The target was a bacterial phage associated protein.

Target sequence: MENGQRNKRFPLEKRIFYLEHSGRYLMICALSDYSQNKHTVVMANFIYPDEKTDWRNLDDLFNELVLEELQASFMDWYPTVEEAINRHLEDFS

Starting nanobody (numbered sequentially, not by an antibody scheme): QVQLVESGGGLVQAGGSLRLSCAASGSLFSSLDMGWYRQAPGKQRELVAAITGGGRTDYADSVKGRFTLSRDNAKNTVYLQMNSLKPEDTAVYYCNVGRFRNYWGQGTQVTVSS

The predicted pose of the binder on its target:
């Protein structure tokens, strides 16, 4: 598949998505593993444009959670990042 | 690993009050949203109240004016003060941080009798 070939050299990818709703954003932090064609949502947090966000702390936690998953798998993985996001939204909507 | 400790549930008569506590381990969680969710038998889990790292709060319409959420970032703890309790508030209450799917603990039972 094109994604598998495109990411053969770099199989792991951290991805950030923003979902806008009612003047705020849900920041969705995901991990894609192209070597196994699987994807997961690692964490999510609301971002309010009129509040200060501690971006460094959020990035540090994102990285820490990714390392924990790689050392001892504990997250739920899905065949597409869209499915991972949809299942996350169903659990927290 | 993230650990959450929920406490403060119990049996109370309608019109009464309870205070729930949720302590999260780890200093990295001081910037994350923390929130309370509840689930009654046969119903989907629903958001009750959430608070940002900066202290901004959101409440479900059904609890506005009755419940107050506060945060002690030095202790990574949130408190849910529940006043004017109604039988429909009966549920297991769960604390969650950062909306992590795998960090749902046992919860704390709140039962409001008429």
């Amino acid at each position: 598949m094109e994604n598998g070939q495109r990411n053969k050299r770099f199989p792991l990818e951290k991805r950030i998505f923003y979902l806008e709703h009612s003047g705020r954003y849900l920041m969705i932090c995901a991990l894609s593993d192209y070597s196994q064609n699987k994807h997961t949502v690692v964490m999510a947090n609301f971002i309010y444009p009129d509040e200060k966000t501690d971006w460094r702390n959020l990035d540090d936690l994102f990285n820490e959670l990714v390392l924990e998953e790689l050392q001892a798998s504990f997250m739920d993985w899905y065949p597409t990042v869209e499915e991972a996001i949809n299942r996350h939204l169903e659990d927290f909507s | 690993q993230v650990q959450l400790v929920e406490s403060g549930g119990g049996l109370v008569q309608a019109g009464g009050s309870l205070r729930l506590s949720c302590a999260a381990s780890g200093s990295l969680f001081s910037s994350l949203d923390m929130g309370w969710y509840r689930q009654a038998p046969g119903k989907q889990r629903e958001l009750v109240a959430a608070i940002t790292g900066g202290g901004r709060t959101d409440y479900a319409d059904s609890v506005k004016g009755r419940f107050t959420l506060s945060r002690d970032n030095a202790k990574n703890t949130v408190y849910l003060q529940m006043n004017s309790l109604k039988p429909e508030d009966t549920a297991v209450y769960y604390c969650n941080v950062g909306r992590f799917r795998n960090y749902w603990g046992q919860g704390t039972q709140v039962t409001v009798s008429s």

All structures and binding effects were computed, not measured.

The first mutant combined R56Q, R99Q and R101K. On the target, binder R56 had formed salt bridges with D50 and E51, R99 had touched A44, F46 and F92, and R101 had paired with D76 and D91. The calculation was indifferent, and the starting design remained the incumbent. Q56 and Q99 hydrogen-bonded to target D50 and H88 respectively, and K101 kept the D91 bridge, perhaps offsetting the lost pairs.

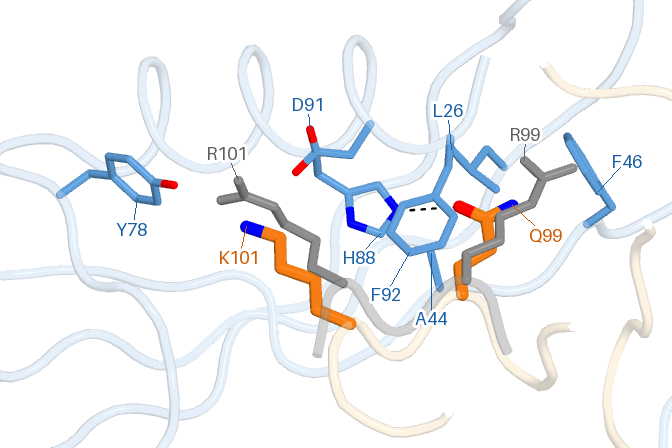
R101K and R99Q (old side chains gray, new orange) near target F46, H88, D91 and F92 (blue). Dashes in these pictures mark polar contacts in a single prediction; the text counts only contacts that most of the models share.

N102L replaced a CDR3 asparagine that hydrogen-bonded to the backbone of target F74. The mutant was level with the incumbent by the score and was not kept. It could not be placed reliably, so contacts offered no explanation.

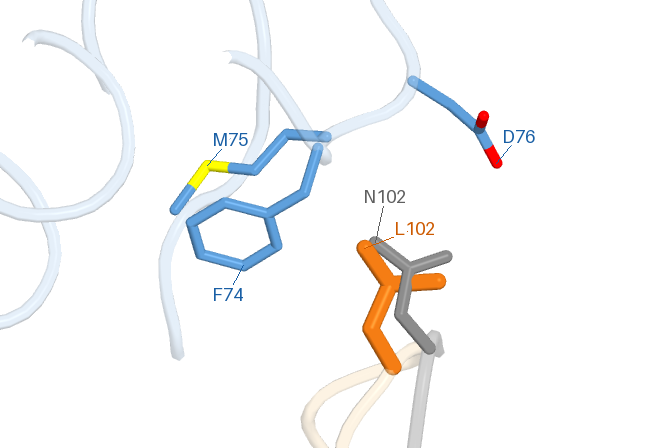
N102L beside target F74, M75 and D76.

L28Y, G98A and F100L came together. Binder L28 had rested on target L61 and E64, G98 had shared a backbone hydrogen bond with A44, and F100 had lain against M43 and L65. The calculation strongly favored this mutant, which became the incumbent. Y28 touched target N57 and L61, its backbone bonding to N57. A98 kept the A44 bond and reached M43, while L100 retained both partners. A closer hydrophobic fit may have helped, but no single edit could be credited.

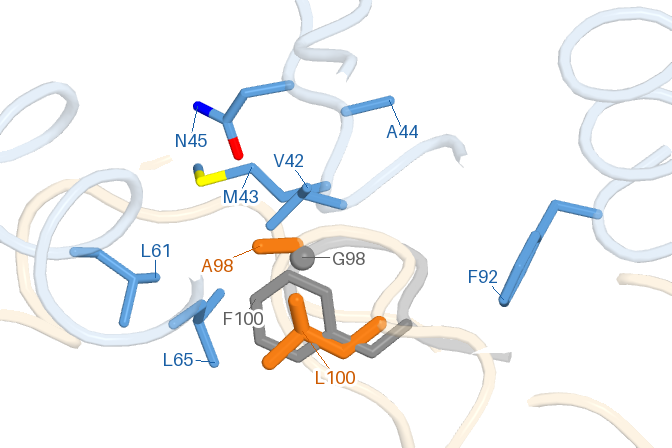
F100L and G98A with target M43, A44 and L65.

The next mutant carried S31N, D33W and R56P. Binder S31 had hydrogen-bonded to target N57, D33 had bonded to N45 and the F46 backbone, and R56 had engaged Y48, D50 and E51. It was inferior by the score and was dropped. N31 shifted to target N45 and D54, W33 kept only its backbone bond to N45 and contact with F46, and P56 had no lasting partner. The lost polar interactions were a plausible cause.

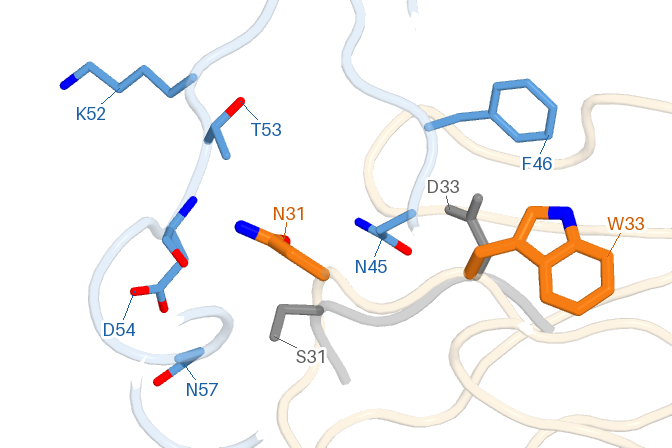
S31N and D33W near target N45, F46, D54 and N57.

Y28R, R56N and R99H altered residues that respectively touched target N57 and L61, the Y48–E51 loop, and a patch including L26, H88 and F92. The calculation disfavored the combination. R28 lost target L61, N56 lost both salt bridges, and H99 no longer reached L26 or H88. Any of these losses could have contributed.

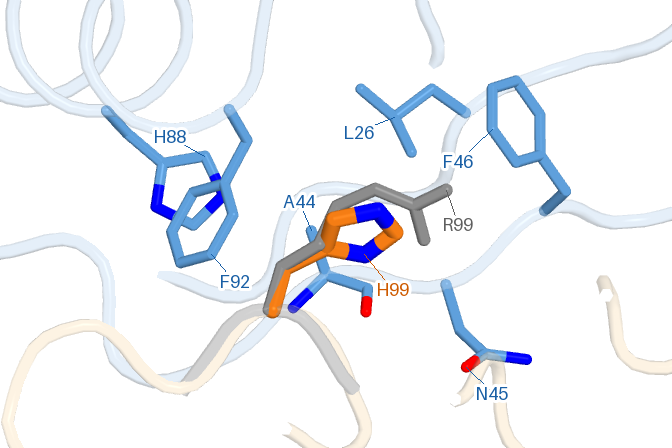
R99H among target L26, A44, F46, H88 and F92.

D33P, A98G and N102F followed. Binder D33 had bonded to target N45 and F46, A98 had engaged M43 and A44, and N102 had contacted F74 and D76. This mutant was far inferior by the score, and its position on the target was uncertain. Proline lacks an amide hydrogen and glycine adds flexibility, so pairing with the target strand may have suffered.

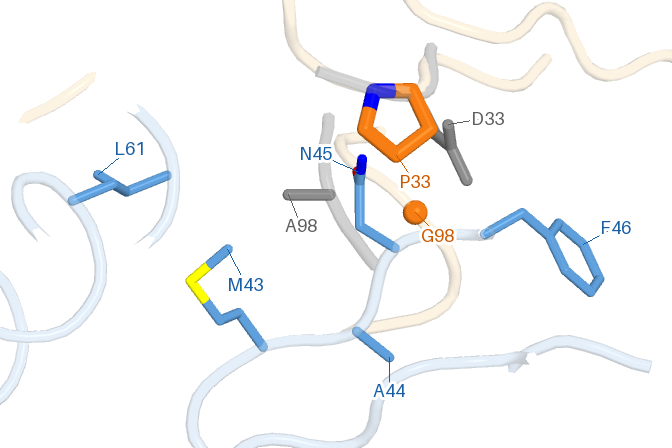
D33P and A98G, overlaid on the earlier design's pose, near target M43 to F46.

F29L changed a CDR1 residue with no persistent target contact. It was favored by the calculation and carried forward. L29 only grazed target N57, but the backbone of binder S30 gained a bond to N57 as S31 lost one. The benefit may have come indirectly, through a rearranged loop.

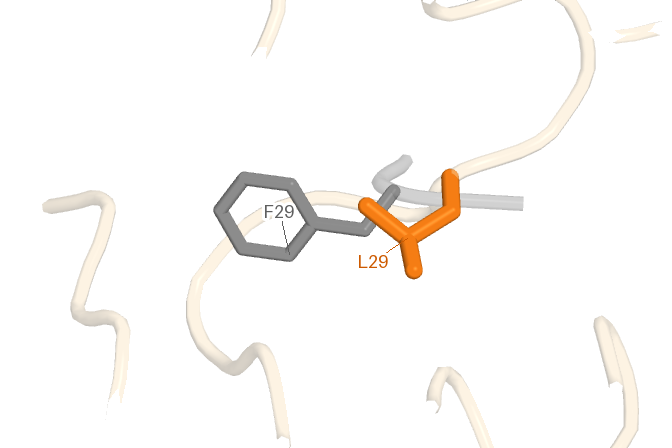
F29L, with no target residue near enough to draw.

G26L replaced a glycine in marginal contact with target E64. The calculation strongly disfavored it. The new leucine reached target L61, but binder Y28 and S30 lost their backbone bonds to N57. Glycine may have permitted a loop shape that leucine could not adopt.

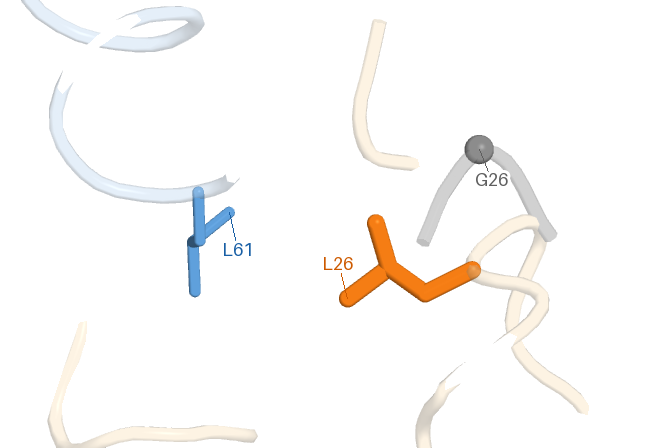
G26L beside target L61.

L32A shortened a side chain that lay against target L58 and L61. Superior by the score, this mutant became the incumbent. A32 merely brushed target N45, L58 and L61, while binder Y28 settled against D60, L61 and E64. Less bulk may have let CDR1 sit better on this helix. The same two backbone bonds to N57 vanished here too, so their loss alone probably did not explain G26L.

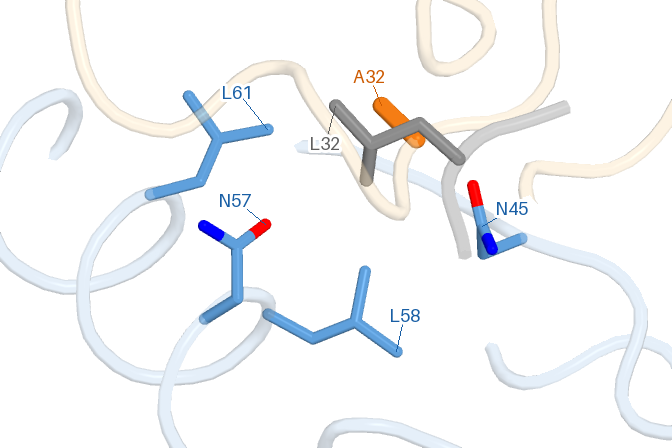
L32A near target N45, N57, L58 and L61.

L100Q put a polar residue where leucine touched target M43 and L65. The score was essentially unchanged, and leucine stayed. Q100 kept only L65, but added contacts from binder R99 and R101 may have compensated.

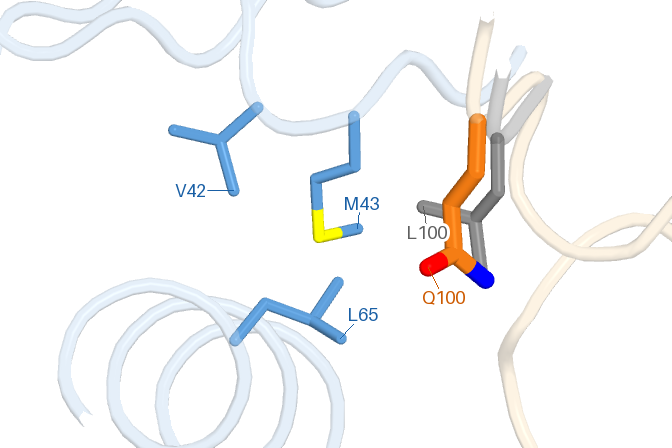
L100Q with target V42, M43 and L65.

S30T added a methyl group to a serine hydrogen-bonded to target N57. The calculation showed no preference, and serine was retained. T30 made the same bond, suggesting that either hydroxyl served.

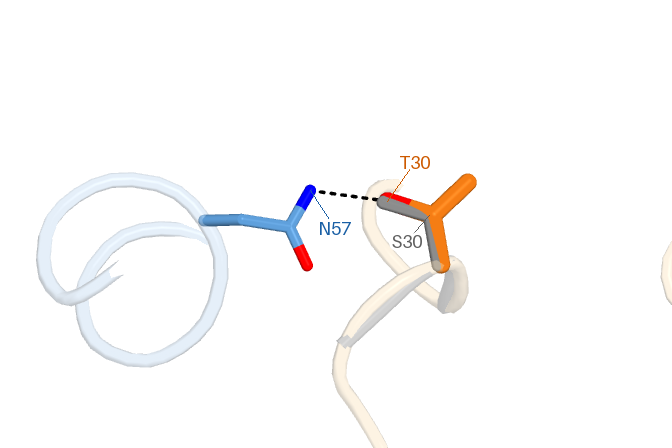
S30T beside target N57.

Y28L restored the starting residue where tyrosine now lay along target D60, L61 and E64. The reversion was strongly disfavored by the calculation. Leucine touched the same residues, so the partners did not explain the difference, although the broad ring may have covered the helix better. This single edit showed that Y28 mattered in the incumbent.

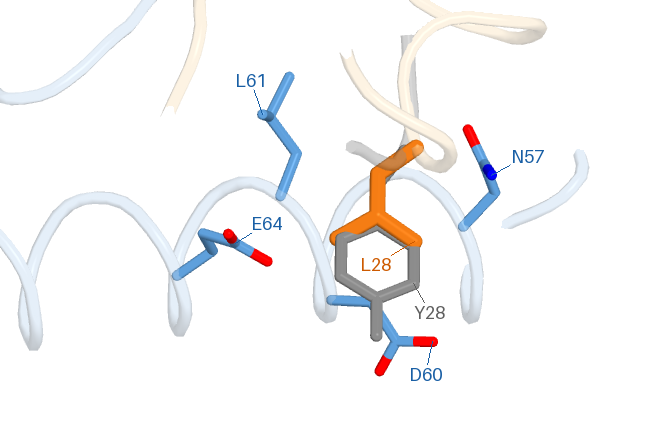
Y28L against target D60, L61 and E64.

Y28W, D33L and D58V were then combined. Binder Y28 had covered that same helix, D33 had bonded to target N45 and F46, and D58 had formed a salt bridge with target R24. The result was far inferior by the score, and no dependable binding geometry emerged. Removing the two carboxylates or enlarging the ring could each have been responsible.

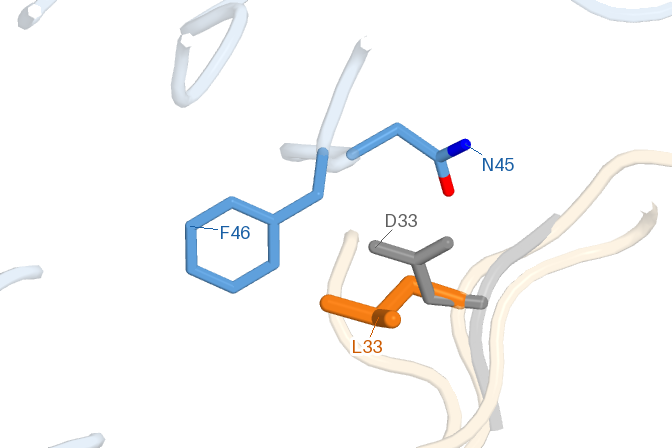
D33L, overlaid on the earlier design's pose, beside target N45 and F46.

R99F replaced an arginine that touched target L26, A44, H88 and F92. It roughly tied with the incumbent by the score and was not adopted. F99 covered much of the same patch and added target N45 and F46, suggesting that this site needed nonpolar bulk more than charge.

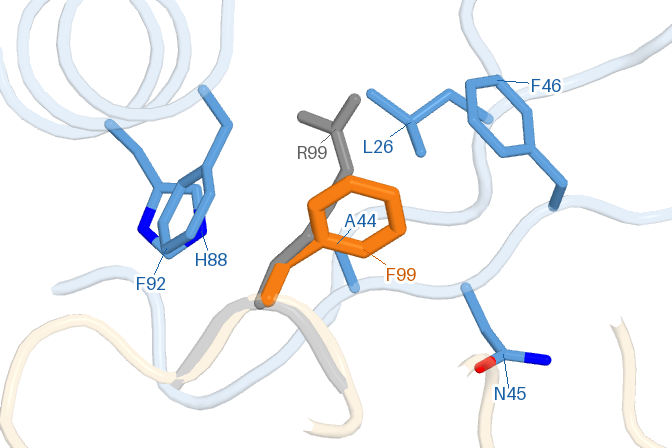
R99F among target L26, A44, F46, H88 and F92.

Another mutant joined S27A, A98T and R101E. Binder S27 had skimmed target L61, A98 had engaged M43 and A44, and R101 had paired with D76 and D91 and bonded to Y78. The calculation disfavored it heavily. A27 changed little and T98 added target L61, but E101 put a negative charge near both aspartates, and binder Y28 lost its helix contacts. Repulsion was a likely contributor, although crowding by T98 could not be excluded.

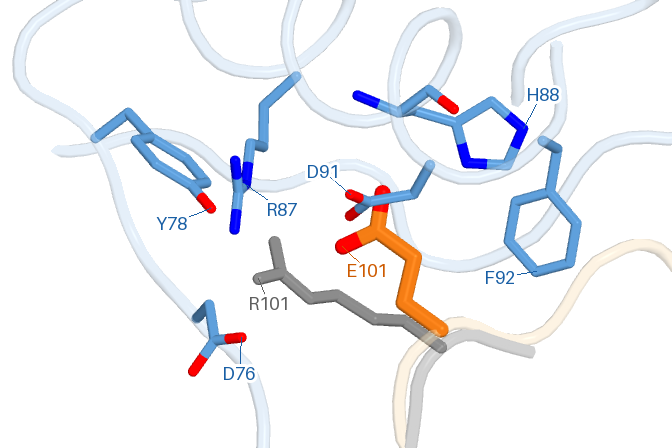
R101E near target D76, Y78, H88 and D91.

N102W enlarged a residue that now touched only target F74. The mutant was superior by the score and was kept. W102 spread across target V42, F74 and M75. The large indole probably filled this hydrophobic patch in a way that leucine, neutral earlier, could not. Phenylalanine had been tried only alongside other edits.

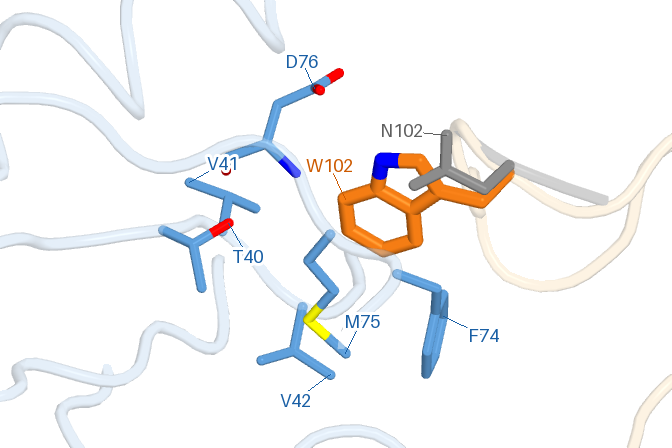
N102W against target V42, F74 and M75.

The best design overall carried L28Y, F29L, L32A, G98A, F100L and N102W. It was far superior to the start by the score, and its interface was predicted with confidence.

Final sequence: QVQLVESGGGLVQAGGSLRLSCAASGSYLSSADMGWYRQAPGKQRELVAAITGGGRTDYADSVKGRFTLSRDNAKNTVYLQMNSLKPEDTAVYYCNVARLRWYWGQGTQVTVSS

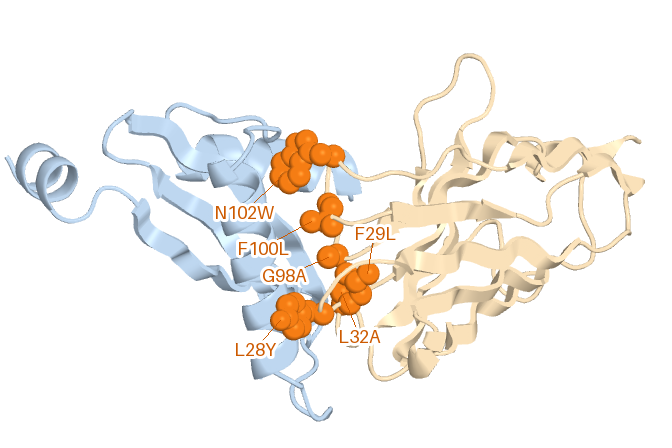
The final complex, with the target pale blue, the binder pale orange and the changed side chains as orange spheres.

Overall, the predictions favored a binder that hydrogen-bonded to the target's A44–F46 strand through A98 and D33 and covered the hydrophobic surfaces around it. In CDR3, this meant tryptophan at 102 for target V42, F74 and M75, a large residue at 99 near F46 and F92, and a positive charge at 101 facing D76 and D91. Position 100 accepted leucine or glutamine. In CDR1, the predictions favored tyrosine at 28 on the helix around target L61, with the smaller leucine at 29 and alanine at 32, while serine or threonine suited 30. Binder R56 and D58 supplied further salt bridges, and Y37, N96 and W104 surrounded target F92.

The clearest things to avoid were leucines at binder positions 26 and 28. The predictions also disfavored a hydrophobic residue or proline at 33 and an acid at 101, although that evidence came only from combined edits.